# Designing an antibody Fv against ThiS

The target is the thiamine biosynthesis protein ThiS from Methanobrevibacter arboriphilus.

Target sequence: MSFTLIFENKKEDKELTEEICVQDVLNDLDVSIESTVVKKNGEIVEEEAIIKEGDEVQIIQIVYGG

Starting Fv, numbered sequentially along each chain: VH: QVQLVQSGAEVKKPGASVKVSCKASGYTFTNHNMNWVRQAPGQGLEWMGLIRPKYDTTNYAQKLQGRVTMTTDTSTSTAYMELRSLRSDDTAVYYCARSDILRILDYWGQGTLVTVSS VL: DIQMTQSPSSLSASVGDRVTITCKASQNIHYYLGWYQQKPGKAPKRLIYSASNLDSGVPSRFSGSGSGTEFTLTISNLQPEDFATYYCQQGYSSPLTFGQGTKLEIK

In silico complex, binder last:
């Protein structure tokens, strides 16, 4: 059981032993929801969104300023 | 079957450095974080830090900042932990341990005893 | 840093007993909680992840419960091979921290 994570222009398959949420992934990467946009299967989602087998989760860091 | 195999026991003098290796097999090395945990004789478990092989990033326990370096060699699926400026209270068994996405350590190496004595 | 406090620090029980070990977090860690068993001279072995999920190959007499700040590990029908030291560990925030351990001795 797995999902695809896209972060910092790298793609990886992440193991799932249970359903997890977007916040779990953010915690694992030590990034905050306030500094990111998260897309699940192309749709912007909140940190509570559930990740299921086969999902593609893209985490995009927001650069403020400049 | 996931396996983490560590380098052998070491005896060091105060002020020296030690580098412990942890060779991983049975999974895609870059898909999981590698943690280092130590246990002084008769004591509990102390998390030292982690490395994320995919991103080549680290988080160290504050008390060890400046003395510890964690690295990986992805071509050999091996993680390394180097501890410098050793003191007698660094005597411990050092474990590598893989973490799941919830950062609960799922597979552990057999441990490496490092003894620091004059 | 999140402190993890286990109670009791040690206990003795008989084969067949039911025992409960408690782990308390200094702040809300939701479900980011694991339980480990460690026998003398061996690496810790994970028993429970996500507060209540039994790891593969772990006997069903082990169970975990709780969320937030208070968690329990329960061992029913205690067996001779269950004497060991038990640790909880939080994964919610860095630094990852462990409870101080509970030594379970079989009478």
């Amino acid at each position: 059981m797995s999902f695809t994570l896209i972060f910092e222009n790298k793609k990886e398959d992440k193991e799932l032993t249970e359903e997890i949420c977007v916040q779990d992934v953010l915690n694992d990467l030590d990034v905050s929801i306030e500094s990111t946009v998260v897309k699940k299967n192309g749709e912007i989602v909140e940190e509570e969104a559930i990740i299921k087998e086969g999902d593609e989760v893209q985490i995009i860091q927001i650069v403020y300023g400049g | 079957q996931v396996q983490l195999v560590q380098s052998g026991a070491e005896v060091k003098k105060p002020g020296a450095s030690v580098k412990v290796s942890c060779k991983a097999s049975g999974y895609t090395f870059t898909n999981h974080n590698m943690n280092w945990v130590r246990q002084a004789p008769g004591q509990g478990l102390e998390w030292m830090g982690l490395i994320r092989p995919k991103y080549d990033t680290t988080n160290y326990a504050q008390k060890l900042q400046g003395r510890v370096t964690m690295t990986t060699d992805t071509s050999t699926s091996t993680a390394y932990m180097e501890l410098r400026s050793l003191r007698s209270d660094d005597t411990a068994v050092y474990y590598c341990a893989r973490s799941d996405i919830l950062r609960i350590l799922d597979y552990w190496g057999q441990g490496t005893l490092v003894t620091v004595s004059s | 840093d999140i402190q993890m406090t286990q109670s009791p620090s040690s206990l003795s029980a008989s084969v067949g007993d039911r025992v409960t070990i408690t782990c308390k977090a200094s702040q809300n860690i939701h479900y980011y909680l694991g339980w480990y068993q460690q026998k003398p001279g061996k690496a810790p072995k994970r028993l429970i992840y996500s507060a209540s999920n039994l790891d593969s190959g772990v006997p069903s007499r082990f169970s975990g419960s709780g969320s937030g700040t208070e968690f329990t590990l329960t061992i029913s029908n205690l067996q001779p091979e269950d004497f060991a030291t038990y640790y909880c560990q939080q994964g919610y925030s860095s630094p990852l921290t462990f409870g101080q351990g509970t030594k379970l001795e079989i009478k």

All structures here are computed, and every effect on binding is an estimate that no experiment has tested.

## Heavy-chain loops along the target's strands and helix

Trial 1 substitutes N to R at heavy-chain position 31. In CDR-H1, N31 hydrogen bonds to the backbone of target D13, while its own backbone bonds to target K14. The substitution is predicted to be tolerated, without a gain, so it is not kept. R31 preserves these bonds and also rests against D13, while light-chain S50 loses its hydrogen bond to target E18. Because the bonds at position 31 survive, the two residues probably do much the same job.

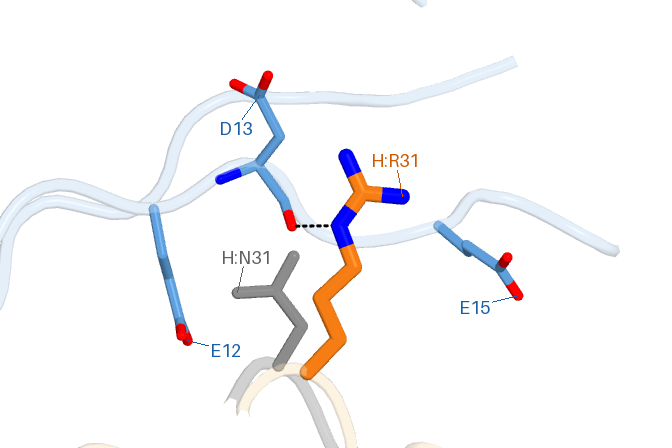
N to R at heavy-chain position 31, with the old side chain in gray, the new one in orange, and target E12, D13 and E15 in blue. These views use one predicted model apiece and draw its polar contacts as dashes; the discussion ignores those that don't recur across predictions.

Trial 2 changes P to I at heavy-chain position 53, a CDR-H2 site with no lasting contact with the target. The predicted effect is neutral, and proline stays. Isoleucine also fails to engage the target, which likely explains the indifference.

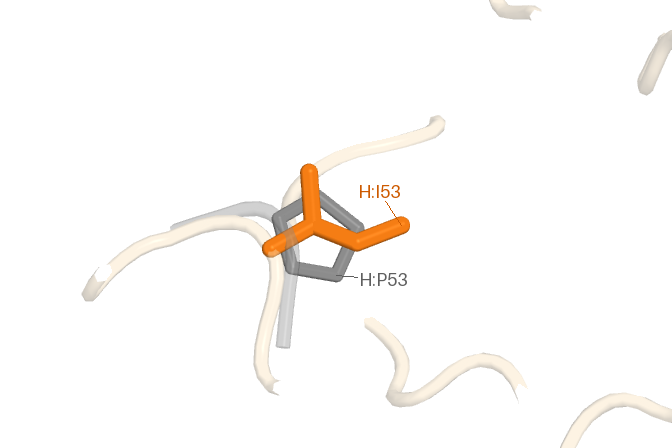
P to I at heavy-chain position 53, with no target residue near enough to be drawn.

Trial 3 pairs I to G at heavy-chain position 101 with Y to F at light-chain position 92. I101, in CDR-H3, nestles against target F3, I20, V25 and D28, whereas Y92, in CDR-L3, only grazes target N27. The pair is predicted to be severely damaging and is discarded. No reliable binding arrangement emerges. Removing a side chain from a largely hydrophobic patch is a plausible cause, but the effects of the two substitutions cannot be separated.

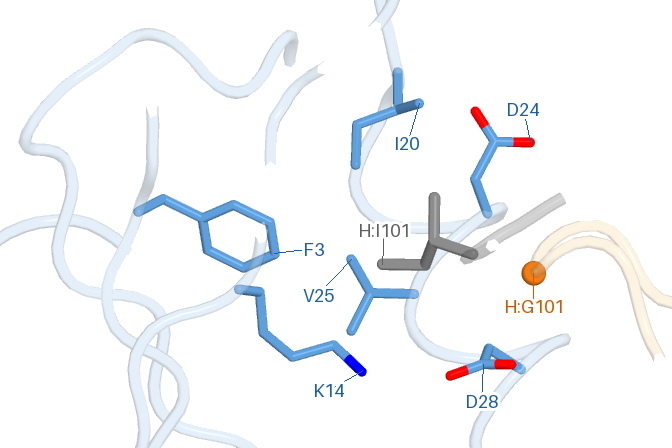
I to G at heavy-chain position 101, with target F3, K14, I20, D24, V25 and D28.

Trial 4 introduces N to K at heavy-chain position 59, where CDR-H2 makes glancing contact with target D30. Lysine is predicted to be tolerated but no better, and N59 remains. K59 also merely brushes D30, suggesting that a nearby opposite charge adds little unless the groups can pair closely.

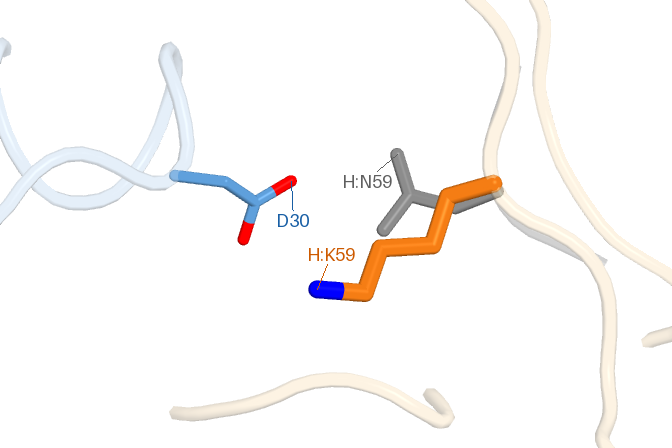
N to K at heavy-chain position 59, beside target D30.

Trial 5 combines two heavy-chain substitutions, N to Y at position 31 and I to P at position 101. N31 bonds to target D13 and K14, and I101 occupies the patch around target F3 and I20. Together they are predicted to be highly damaging, and neither is retained. The modeled complex is too uncertain to assign contacts. Proline may distort CDR-H3 and cover the patch poorly, although the bulky tyrosine could also contribute.

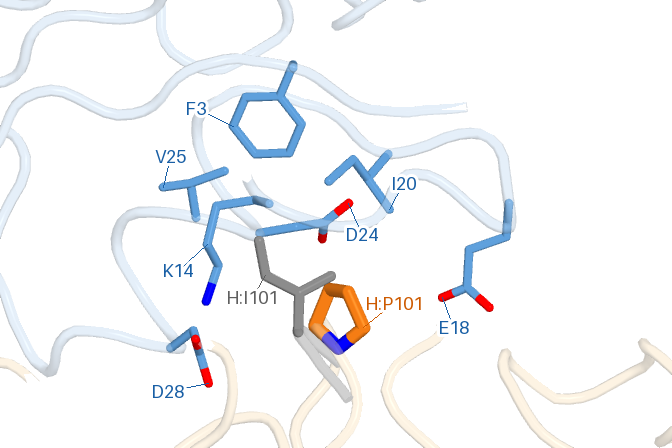
I to P at heavy-chain position 101, with target residues including F3, I20, V25 and D28.

Trial 6 changes L to T at heavy-chain position 102, whose leucine lies against target D24 in the helix. The prediction is that threonine is damaging, so leucine stays. The variant has no dependable placement on the target. A shorter, polar side chain that branches near the backbone may fail to reproduce leucine's packing.

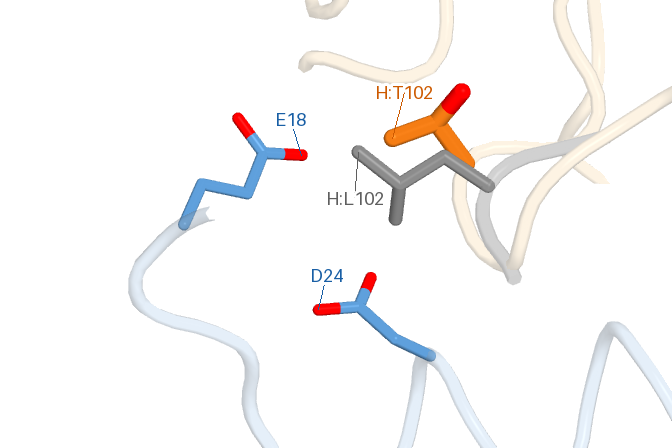
L to T at heavy-chain position 102, with target E18 and D24.

Trial 7 substitutes R to L at heavy-chain position 52. This CDR-H2 arginine hydrogen bonds to the backbone of target D28 and forms a salt bridge with target D30. Leucine is predicted to be strongly damaging and is rejected. How this variant would dock is unresolved, but its hydrocarbon side chain can supply neither polar interaction, a likely reason for the loss.

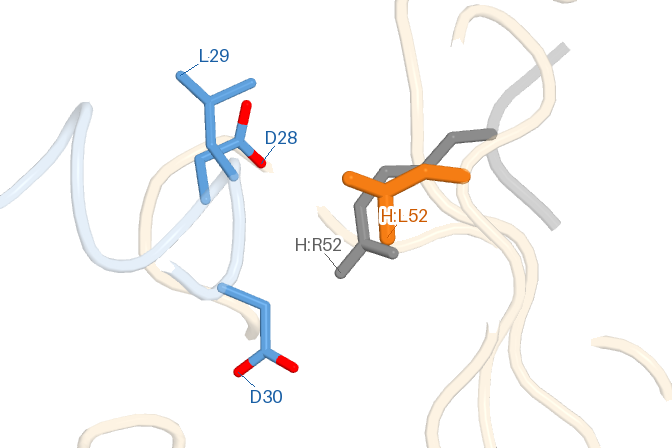
R to L at heavy-chain position 52, with target D28, L29 and D30.

## The flanks near target E18 and K10

Trial 8 joins D to L at heavy-chain position 100 with S to D at light-chain position 50. D100 scarcely reaches target D28, while S50, in CDR-L2, hydrogen bonds to target E18. This combination is predicted to be very damaging, leaving the starting Fv as the best design so far. No trustworthy contacts can be assigned. The new aspartate might repel E18, or losing D100 might unsettle CDR-H3; the trial cannot distinguish these possibilities.

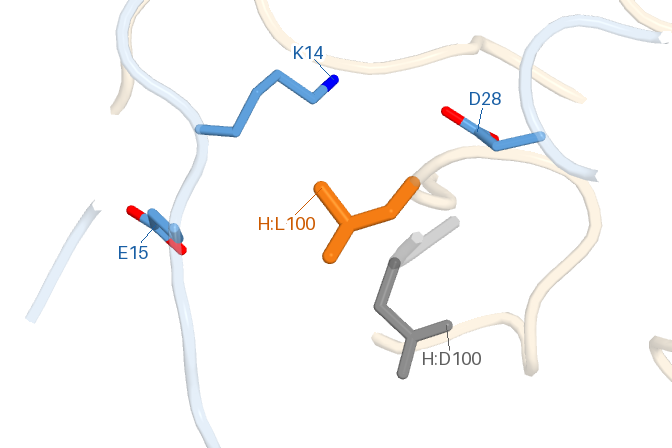
D to L at heavy-chain position 100, overlaid on the earlier design's pose, with target K14, E15 and D28.

Trial 9 changes N to K at light-chain position 53, another CDR-L2 residue that hydrogen bonds to target E18. The substitution is predicted to be advantageous and is carried forward. K53 forms a salt bridge with E18. Its long, positively charged side chain probably suits this loop glutamate better than a neutral amide does. Unlike the lysine in trial 4, it pairs directly with its acidic neighbor.

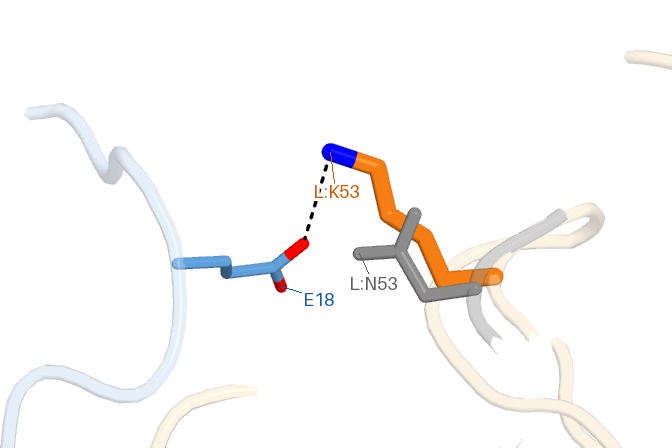
N to K at light-chain position 53, beside target E18.

Trial 10 substitutes K to M at heavy-chain position 54. In CDR-H2, K54 lies along target K10 and E12, bonds through its backbone to K10, and hydrogen bonds to the backbone of target K11. Methionine is predicted to be advantageous and joins light-chain K53 in the best design so far. M54 keeps the packing against K10 and E12, although the hydrogen bonds are absent from this model. The contacts alone do not explain the gain; relief of repulsion from target K10 is one possibility.

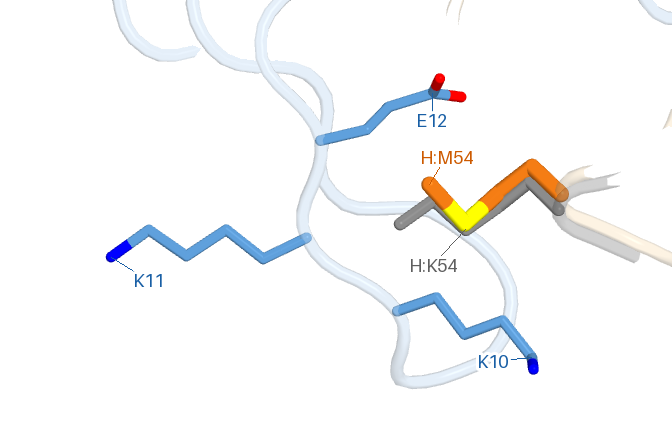
K to M at heavy-chain position 54, with target K10, K11 and E12.

## The CDR3 loops and the target helix

Trial 11 makes the substitution L to P at heavy-chain position 102, where leucine rests on target D24. Proline is predicted to be damaging and is not adopted. It only skims target E18 and I20, and its surroundings shift. Heavy-chain I101 reaches D24 and light-chain S50 bonds to E18, but light-chain Y31 loses its packing on D24. Hydrogen bonds from heavy-chain N31 to target D13 and from light-chain Y32 to target N27 disappear, and heavy-chain D100 approaches the like charge of target E15. Taken with the threonine result, this suggests that leucine's shape helps seat the loop.

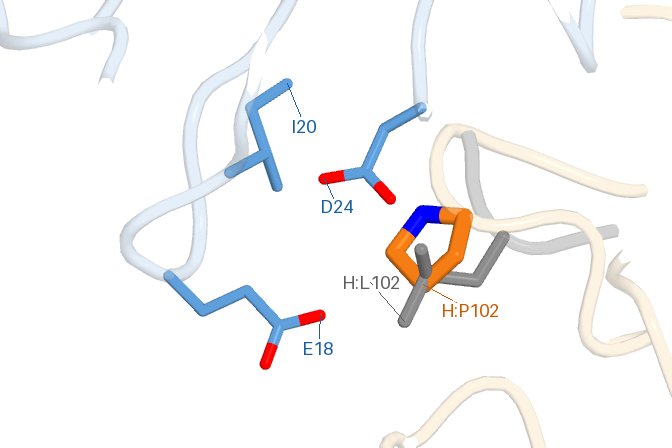
L to P at heavy-chain position 102, with target E18, I20 and D24.

Trial 12 changes R to H at heavy-chain position 103. The arginine bonds to the backbone of target N27, lies against D28 and forms a salt bridge with D30. A damaging effect is predicted, so R103 remains. Histidine contacts and hydrogen bonds to D28 but lacks the links to N27 and D30, and heavy-chain R52 also loses its salt bridge to D30. The shorter, mostly neutral side chain seems less suited to this acidic region.

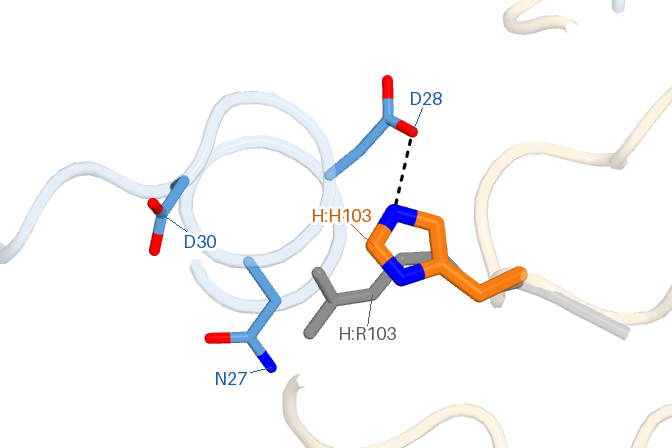
R to H at heavy-chain position 103, with target N27, D28 and D30.

Trial 13 makes two light-chain substitutions in CDR-L3, S to W at position 93 and P to S at position 95. Neither original residue touches the target consistently. The pair is predicted to be advantageous, and both enter the best design so far. W93 spreads across target L26, N27, D30 and V31, and its backbone bonds to N27, while S95 makes no persistent contact. Light-chain Y32 gains packing on N27, light-chain G91 bonds to it through the backbone, and light-chain Y49 bonds to target E18. In exchange, heavy-chain R52 loses its salt bridge to D30, heavy-chain I101 its contact with target V25, and heavy-chain R103 its bond to N27. The surface covered by the broad indole ring plausibly outweighs these losses, but S95 may help by reshaping the loop, so the credit belongs to the pair.

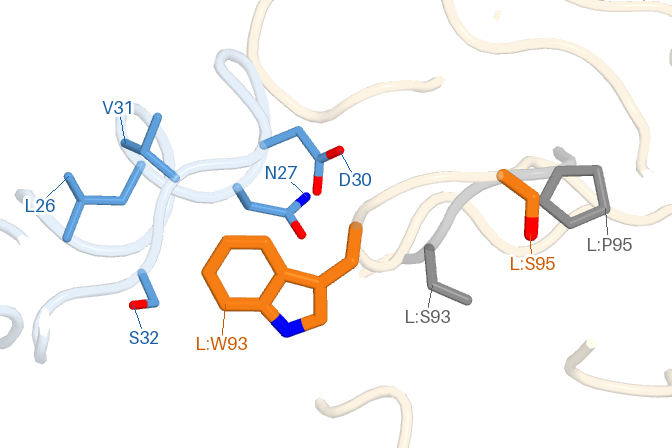
S to W at light-chain position 93 and P to S at position 95, with target L26, N27, D30, V31 and S32.

## Polar contacts at target D28 and E18

Trial 14 substitutes R to Y at heavy-chain position 52, where arginine now bonds to the backbone of target D28 and leans on target L29. Tyrosine is predicted to be damaging and is set aside. It preserves the L29 contact but not the D28 bond. Heavy-chain N59 also loses a hydrogen bond to target D30, although heavy-chain R103 regains its bond to target N27. Since leucine also fares poorly here, packing probably cannot replace arginine's hydrogen bonding and charge at the helix end.

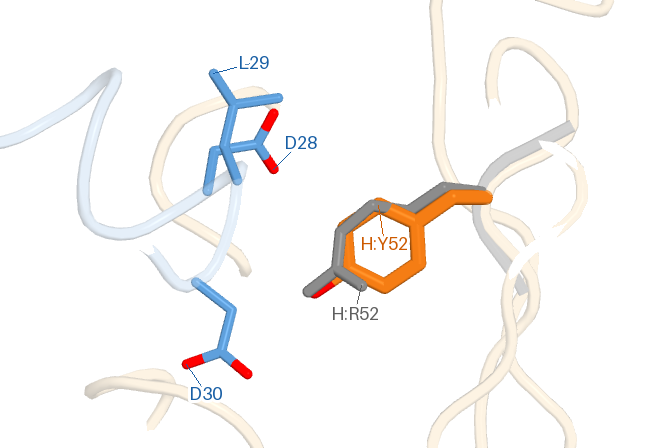
R to Y at heavy-chain position 52, with target D28, L29 and D30.

Trial 15 changes Y to Q at light-chain position 49, a framework residue that both lies against and hydrogen bonds to target E18. Glutamine is predicted to be tolerated, with no advantage, and Y49 stays. Q49 hardly meets E18, but heavy-chain L102 now contacts it, and heavy-chain I101 and R103 recover their respective links to target V25 and N27. These adjustments may offset the loss.

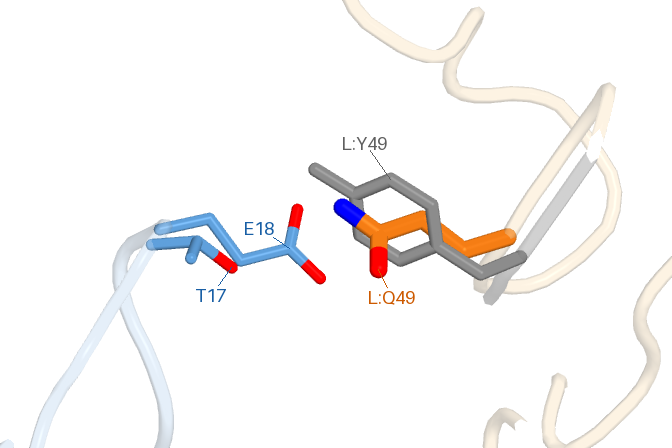
Y to Q at light-chain position 49, with target T17 and E18.

## The whole interface

The best design overall comes from trial 13 and is predicted to be a large improvement on the starting Fv. It carries heavy-chain M54 and light-chain K53, W93 and S95.

Final sequence: VH: QVQLVQSGAEVKKPGASVKVSCKASGYTFTNHNMNWVRQAPGQGLEWMGLIRPMYDTTNYAQKLQGRVTMTTDTSTSTAYMELRSLRSDDTAVYYCARSDILRILDYWGQGTLVTVSS VL: DIQMTQSPSSLSASVGDRVTITCKASQNIHYYLGWYQQKPGKAPKRLIYSASKLDSGVPSRFSGSGSGTEFTLTISNLQPEDFATYYCQQGYWSSLTFGQGTKLEIK

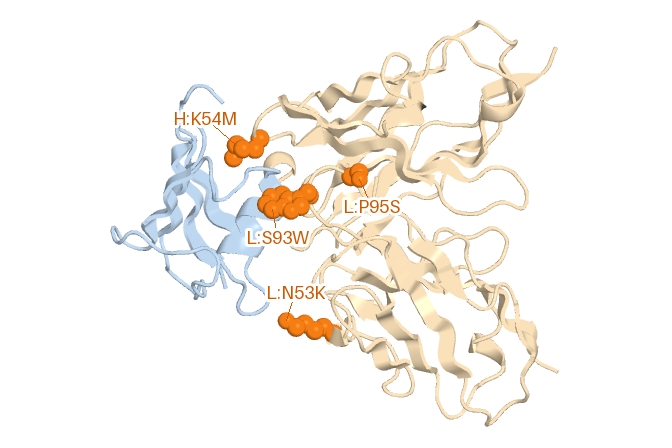
The final complex, with the target in pale blue, the binder in pale orange, and side chains that differ from the start as orange spheres.

The predictions favor a binder that surrounds the target helix. Heavy-chain I101 supplies a hydrophobic side chain for target F3 and I20, and heavy-chain L102 rests on target D24. Heavy-chain N33, R52 and R103 meet target D28, with arginine preferred over the alternatives tried at positions 52 and 103. Light-chain Y31 and Y32 offer aromatic packing and hydrogen bonds to D24, while light-chain W93, introduced alongside S95, covers the helix end and adjoining loop.

At the flanks, the models favor a positive charge at light-chain position 53 for target E18, and an uncharged methionine at heavy-chain position 54 beside target K10. Heavy-chain N31 and Y55 add hydrogen bonds along the target strand, while heavy-chain positions 31, 53 and 59 and light-chain position 49 allow some variation. The predictions argue against replacing either helix-facing arginine or putting threonine or proline at heavy-chain position 102. On the weaker evidence of paired substitutions, they also discourage glycine or proline at heavy-chain position 101 and an acidic residue facing target E18.